# Shaping a Minibinder for a DUF1830 Protein

A phenylalanine sits on a loop of the target, a DUF1830 domain-containing protein from *Synechococcus*, beside strands bearing valines, a glutamate and a tyrosine. A 92-residue minibinder lays two helices across this surface.

Target sequence: MEYCYHNRSAALVVLRSDQEDFYMEKVAFPFDMVSFNAPAAAKVFVWGYCNGSVEVIDSFIVGESDDCS

Starting binder: SPADLALARIADKILKILIEEAPGMTLSELEDYAEEAWNFIMKAAPPTMSEAFRKILEESYLRAYRIALERHAAAKKSGKGGGGKKKKNNNN

Predicted starting complex, target first:
Amino acid sequence: MEYCYHNRSAALVVLRSDQEDFYMEKVAFPFDMVSFNAPAAAKVFVWGYCNGSVEVIDSFIVGESDDCS
Amino acid sequence: SPADLALARIADKILKILIEEAPGMTLSELEDYAEEAWNFIMKAAPPTMSEAFRKILEESYLRAYRIALERHAAAKKSGKGGGGKKKKNNNN
Repeated sequence: MEYCYHNRSAALVVLRSDQEDFYMEKVAFPFDMVSFNAPAAAKVFVWGYCNGSVEVIDSFIVGESDDCS
Repeated sequence: SPADLALARIADKILKILIEEAPGMTLSELEDYAEEAWNFIMKAAPPTMSEAFRKILEESYLRAYRIALERHAAAKKSGKGGGGKKKKNNNN
């Protein structure tokens, strides 16, 4: 399933997944939209710069927001 | 270390995008992208990172920014700076 992520912030983020059947690492610059293919119900972690370090600042399940239907 | 290698890989991806997109953006946009790349790569570096590795990342950033500026200038000289922007299919 194809999913679109919209970085609605002024900060660069990196989308990452660590699932065995779904390995992804994708950069999204501020306000950019990026797409990727993922299995249904895959979990994606959003890494961003926060409080002096890069850490997970958000996460989401593919198919619970946008999809390409 | 494994953490240093992961940061290097991510930094390489960020800097490649900066270079690739430079011809299709305005100078102001390029400067904004470069600032965000700097913030993520250099400000996010863990305090345990060796000085040698930090210097390598900084040199890589400065080189990439110079290349991006050169590509931006070259694209404007050819008259294709903004007109050749491809739709990314939401890929970066």

All structures and binding outcomes here are computed, and none is measured. Each round makes substitutions in the parent sequence, meaning the best binder so far.

## Round 1: Ile17→Val

Ile17, on binder helix 1, rests against target Val27 and Phe29. Of the parent sequence and the Ile17→Val variant, the better predicted binder is the parent. The variant has no reliable pose to inspect, but losing a methyl group may leave this hydrophobic contact underfilled.

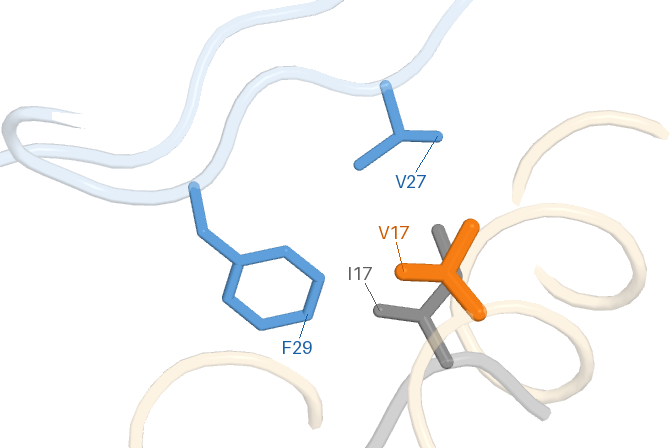
Ile17→Val, with the old side chain gray, the new one orange, and target Val27 and Phe29 blue. Dashes in these pictures mark polar contacts in a single prediction; the text counts only contacts that most of the models share.

## Round 2: Lys13→Glu + Phe40→Leu

Lys13, on helix 1, forms a salt bridge with target Glu25 and hydrogen-bonds to its backbone. Phe40, on helix 2, lies against target Leu12, Val14, Gly48 and Val54. Given both substitutions, the binder is expected to bind far worse. No dependable pose emerges. Charge repulsion and lost packing are both plausible causes, and this round cannot separate them.

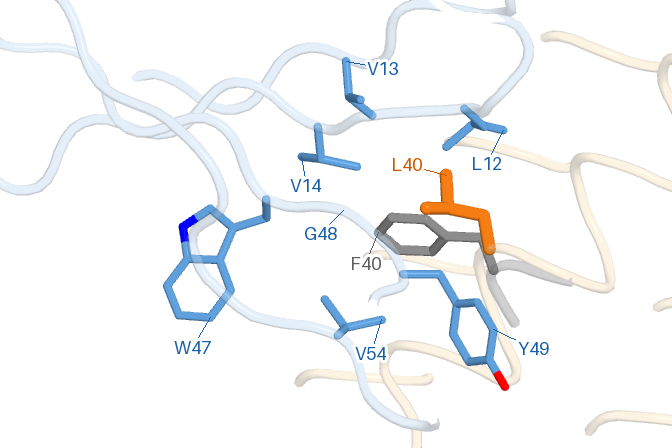
Phe40→Leu, laid onto the parent's pose, near target Leu12, Val14, Gly48 and Val54.

## Round 3: Phe40→Leu + Asn90→Phe

The same substitution at Phe40 now accompanies one at Asn90, a binder loop residue with no lasting target contact. The variant behaves in the model as a severely compromised binder and cannot be placed reliably. Suspicion falls on the shared leucine, which is smaller than the ring it replaces, although it is not tested alone.

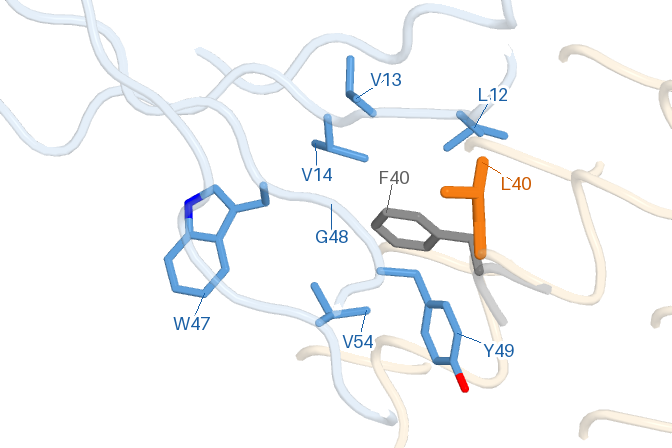
Phe40→Leu, superimposed on the parent's pose, among target Leu12, Val14, Trp47 and Val54.

## Round 4: Lys43→Gly

Lys43, on helix 2, leans on target Tyr49. If glycine is engineered in, the target is predicted to find the binder a tighter partner, and the substitution is carried forward.

Gly43 makes a backbone-to-backbone hydrogen bond with target Val54, probably because removing the side chain lets the helix approach the strand. Binder Ile10, Asn39 and Phe40 gain contact with target Val14, Tyr49 and Trp47, respectively, while binder Glu36 eases away from target Pro30.

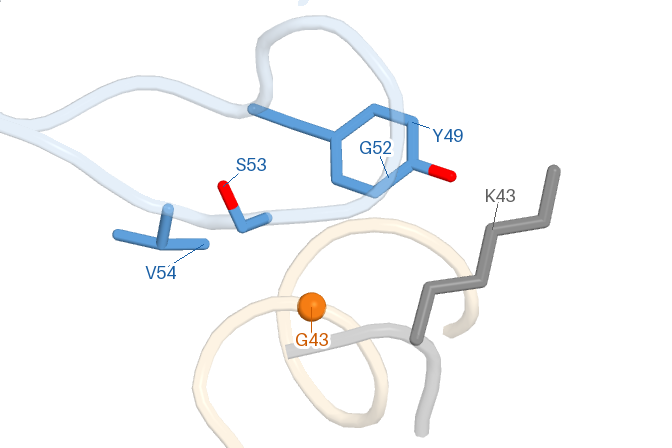
Lys43→Gly, with the old binder laid onto the new pose, near target Tyr49 and Val54.

## Round 5: Arg9→Val + Glu36→Phe

Arg9, on helix 1, forms a salt bridge with target Glu25. Glu36, on helix 2, only grazes target loop residues Ala10, Ala11, Leu12 and Pro30. Set against the parent sequence, the variant is a much weaker predicted binder, with no trustworthy pose. The lost charge pair, a bulky ring beside the loops, or both could be responsible.

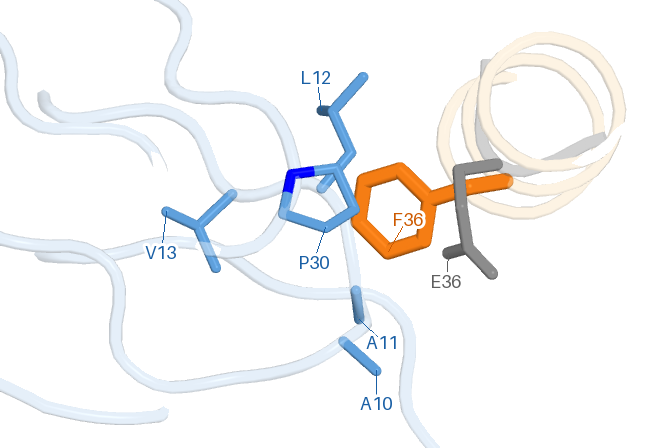
Glu36→Phe, laid onto the parent's pose, near target Ala10, Ala11, Leu12 and Pro30.

## Round 6: Glu36→Asp

Here Glu36, which skims those target loops, is shortened with its charge intact. Of the two sequences, the better computed binder is the parent. Asp36 nevertheless meets target Ala11 and Leu12 and hydrogen-bonds to the Leu12 backbone, so the contacts do not explain the loss.

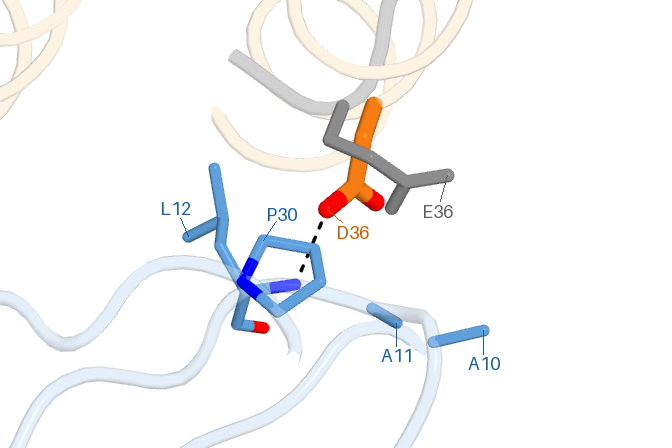
Glu36→Asp beside target Ala10, Ala11, Leu12 and Pro30.

## Round 7: Lys13→Leu

Binder Lys13 engages both the charge and the backbone of target Glu25. Given leucine here, the binder is expected to bind far worse. Leu13 touches target Val27 instead, while binder Ile10 loses target Val14 and binder Ile14 loses target Phe29. The lysine's polar contacts appear to hold helix 1 in position for its neighbours to pack.

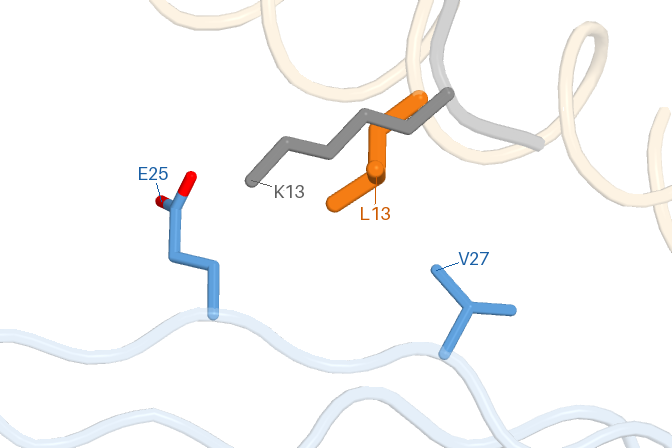
Lys13→Leu beside target Glu25 and Val27.

## Round 8: Ile10→Leu + Glu21→Lys

On helix 1, Ile10 contacts target Val14 and Glu25, whereas Glu21 has no consistent target partner. The variant behaves in the model as an improved binder and becomes the parent sequence.

Leu10 keeps the same partners. Lys21 lies along target Phe29 and forms a salt bridge with target Asp32, although binder Arg9 loses its bridge to Glu25. Reversing a charge near an aspartate is an attractive explanation, but leucine's different branching may also contribute.

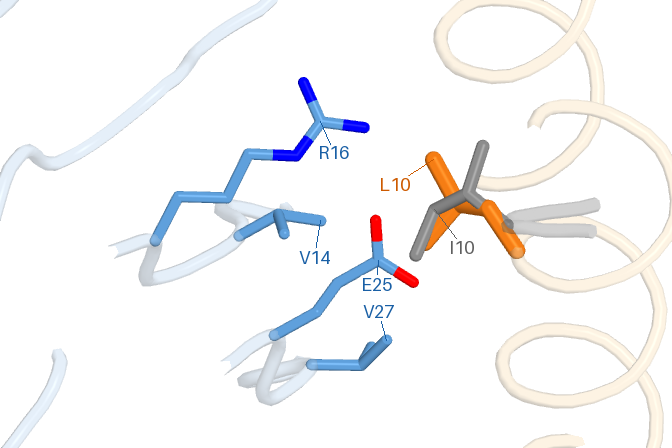
Ile10→Leu beside target Val14, Arg16, Glu25 and Val27.

## Round 9: Glu36→Gln

In the current parent sequence, Glu36 hydrogen-bonds to the backbone of target Leu12. With glutamine engineered in, the target is predicted to find a tighter partner, so the substitution is kept. Gln36 bonds to the backbones of target Ala10 and Leu12 and rests on Ala11. An amide both donates and accepts hydrogen bonds, which probably suits exposed loop backbone better than a carboxylate does.

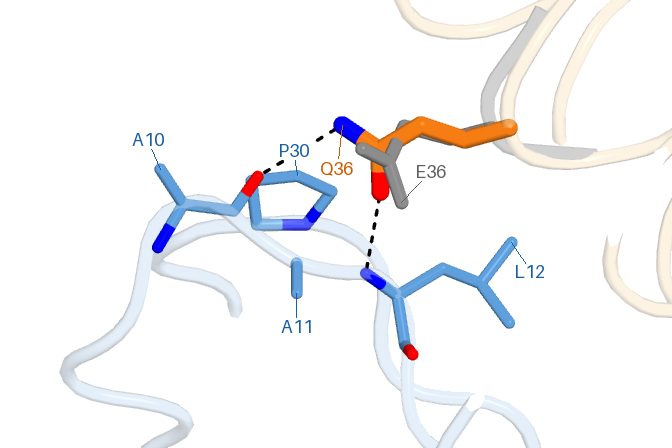
Glu36→Gln beside target Ala10, Ala11, Leu12 and Pro30.

## Round 10: Ile14→Trp

Ile14, on helix 1, sits against target Val27 and Phe29. Compared with the parent sequence, the tryptophan variant is a far weaker predicted binder. Its pose is unresolved, but the indole may simply be too large for this space.

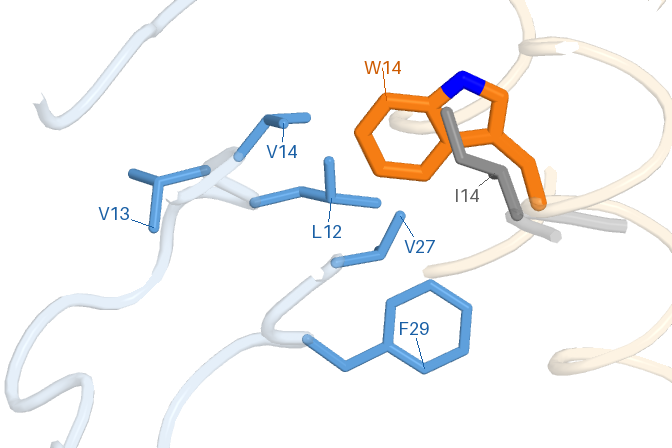
Ile14→Trp near target Leu12, Val14, Val27 and Phe29.

## Round 11: Ile17→Met + Leu18→Met

Binder Ile17 contacts target Val27 and Phe29, and its helix neighbour Leu18 also meets Phe29. Between parent and variant, the better modelled binder is the parent. Met17 retains both partners, but Met18 only brushes Phe29. Flexible methionines may pack less firmly here, though neither substitution is isolated.

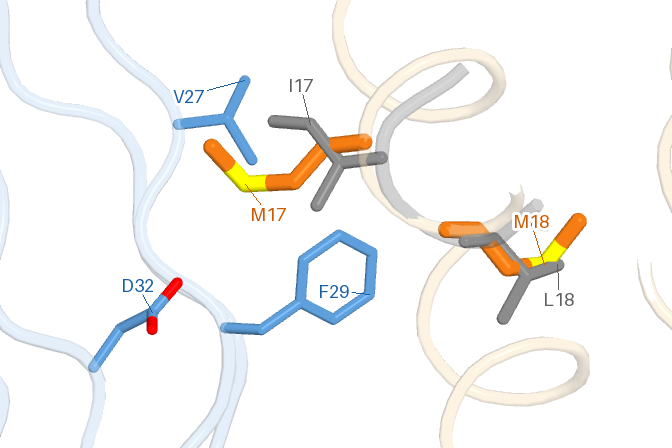
Ile17→Met + Leu18→Met beside target Val27, Phe29 and Asp32.

## Round 12: Gly43→Lys

Binder Gly43 shares a backbone hydrogen bond with target Val54. Given lysine again, the binder is expected to bind far worse. Lys43 returns to target Tyr49 and the bond disappears, supporting the inference that a long side chain obstructs close approach.

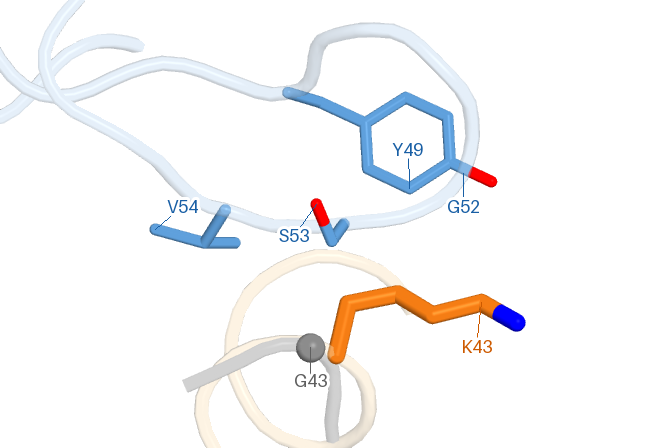
Gly43→Lys beside target Tyr49, Gly52, Ser53 and Val54.

## Round 13: Leu10→Tyr

Binder Leu10 lies against target Val14 and Glu25. The tyrosine variant behaves in the model as a badly compromised binder. Tyr10 keeps both partners, and binder Lys13 even gains target Val27. The contacts leave the loss unexplained, although the rigid ring may fit poorly.

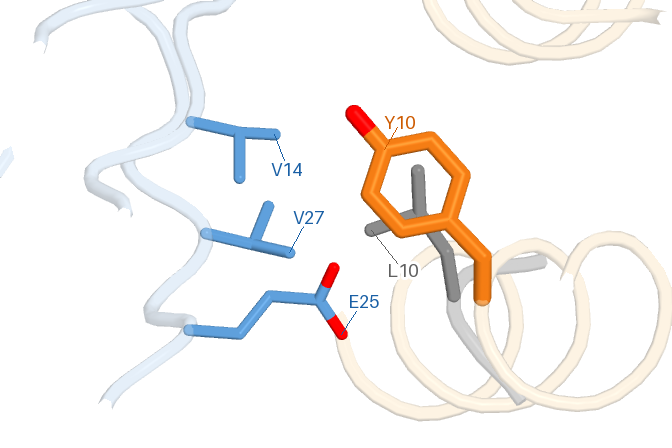
Leu10→Tyr beside target Val14, Glu25 and Val27.

## Round 14: Gln36→Arg + Gly43→Leu

Binder Gln36 holds the target loop from Ala10 to Leu12, and Gly43 bonds to target Val54. With both substitutions, the target is predicted to find a much looser partner.

Arg36 keeps only the Ala10 backbone bond, and Leu43 trades Val54 for target Tyr49. Binder Asn39 loses Tyr49, while binder Ile14 gains target Leu12. Lost backbone bonding at either substituted position could account for the decline.

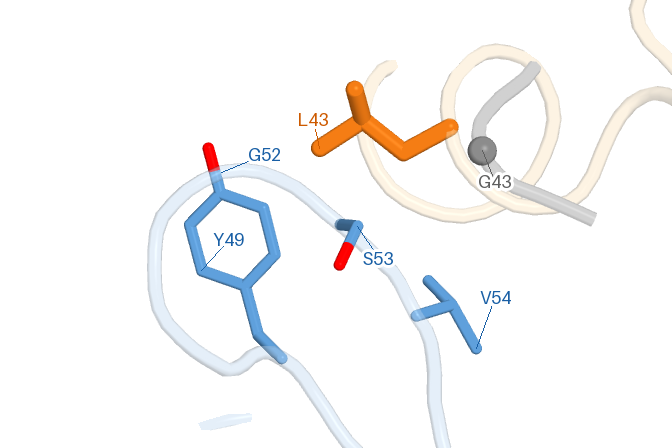
Gly43→Leu beside target Tyr49, Gly52, Ser53 and Val54.

## Round 15: Lys21→Tyr

Binder Lys21 touches target Phe29 and pairs with Asp32. Set against the parent sequence, the variant is an equivalent predicted binder, and lysine stays. Tyr21 contacts both target residues and hydrogen-bonds to Asp32. A nonpolar body with a hydrogen-bonding tip seems sufficient, even without a charge.

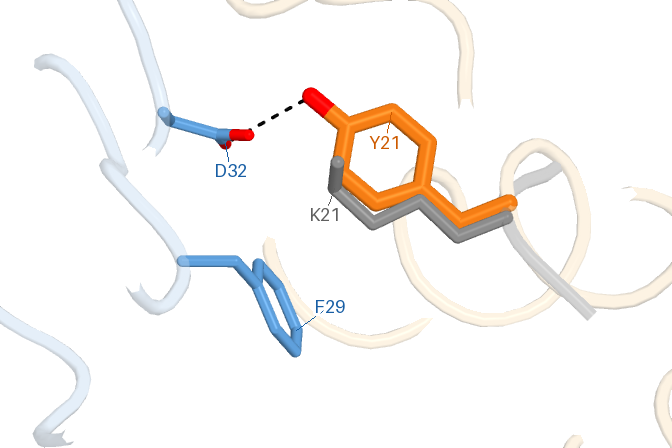
Lys21→Tyr beside target Phe29 and Asp32.

## Round 16: Gly43→Asp

Binder Gly43, bonded to the backbone of target Val54, now receives a short acidic side chain. Of the two sequences, the better predicted binder is the parent. Asp43 touches target Tyr49, Ser53 and Val54 and bonds to the Val54 backbone, but binder Ala44 loses its contact with Val54. Keeping a bond there may explain why aspartate costs less than lysine.

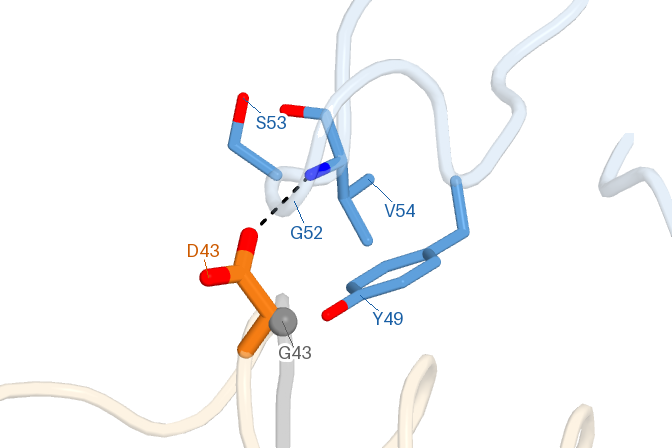
Gly43→Asp beside target Tyr49, Gly52, Ser53 and Val54.

## Round 17: Asn39→Glu

Asn39, on helix 2, rests against target Tyr49. Given glutamate, the binder is expected to bind about the same, and asparagine stays. Glu39 preserves the contact, which apparently depends little on charge.

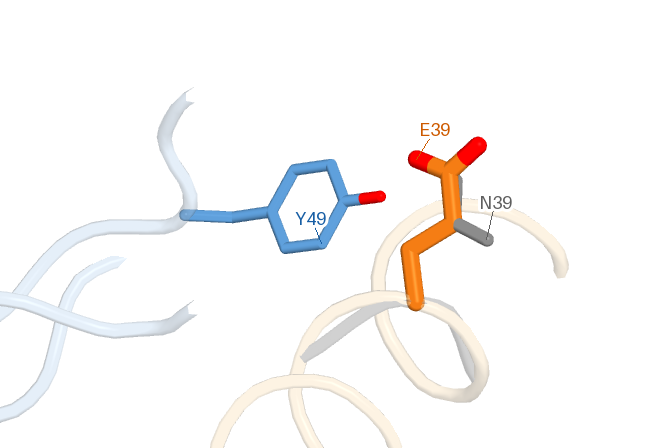
Asn39→Glu beside target Tyr49.

## What the target wants

The best design carries Ile10→Leu + Glu21→Lys + Glu36→Gln + Lys43→Gly. It is predicted to bind far better than the starting binder, with a confidently modelled interface.

Final binder: SPADLALARLADKILKILIEKAPGMTLSELEDYAEQAWNFIMGAAPPTMSEAFRKILEESYLRAYRIALERHAAAKKSGKGGGGKKKKNNNN

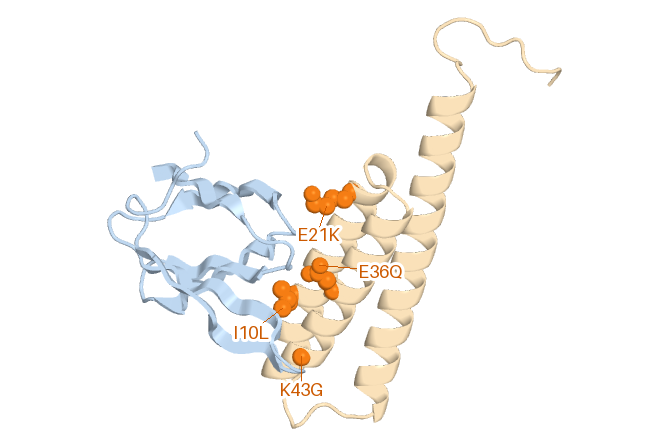
The final complex, with the target pale blue, the binder pale orange, and side chains that differ from the start as orange spheres.

On binder helix 1, the predictions favor medium-sized aliphatic side chains: Leu10 against target Val14 and Glu25, Ile14 and Ile17 over target Val27 and Phe29, and Leu18 beside Phe29. They also favor Lys13 opposite target Glu25, and lysine or tyrosine at position 21 to span target Phe29 and Asp32.

On binder helix 2, they favor Gln36 for the backbone of target Ala10 and Leu12, and Phe40 for the patch formed by target Leu12, Val14, Trp47, Gly48 and Val54. Binder Gly43 and Ala44 lie close to Val54, and position 39 accepts asparagine or glutamate against target Tyr49. Binder Tyr33 covers target Phe29 and Pro30, though alternatives there are untested.

The predictions disfavor large rings at binder positions 10 and 14, shortening at 17 or 36, and loss of the lysine at 13. At position 43, every side chain tried appears in a poorer design, suggesting that this part of the target is best met by bare backbone.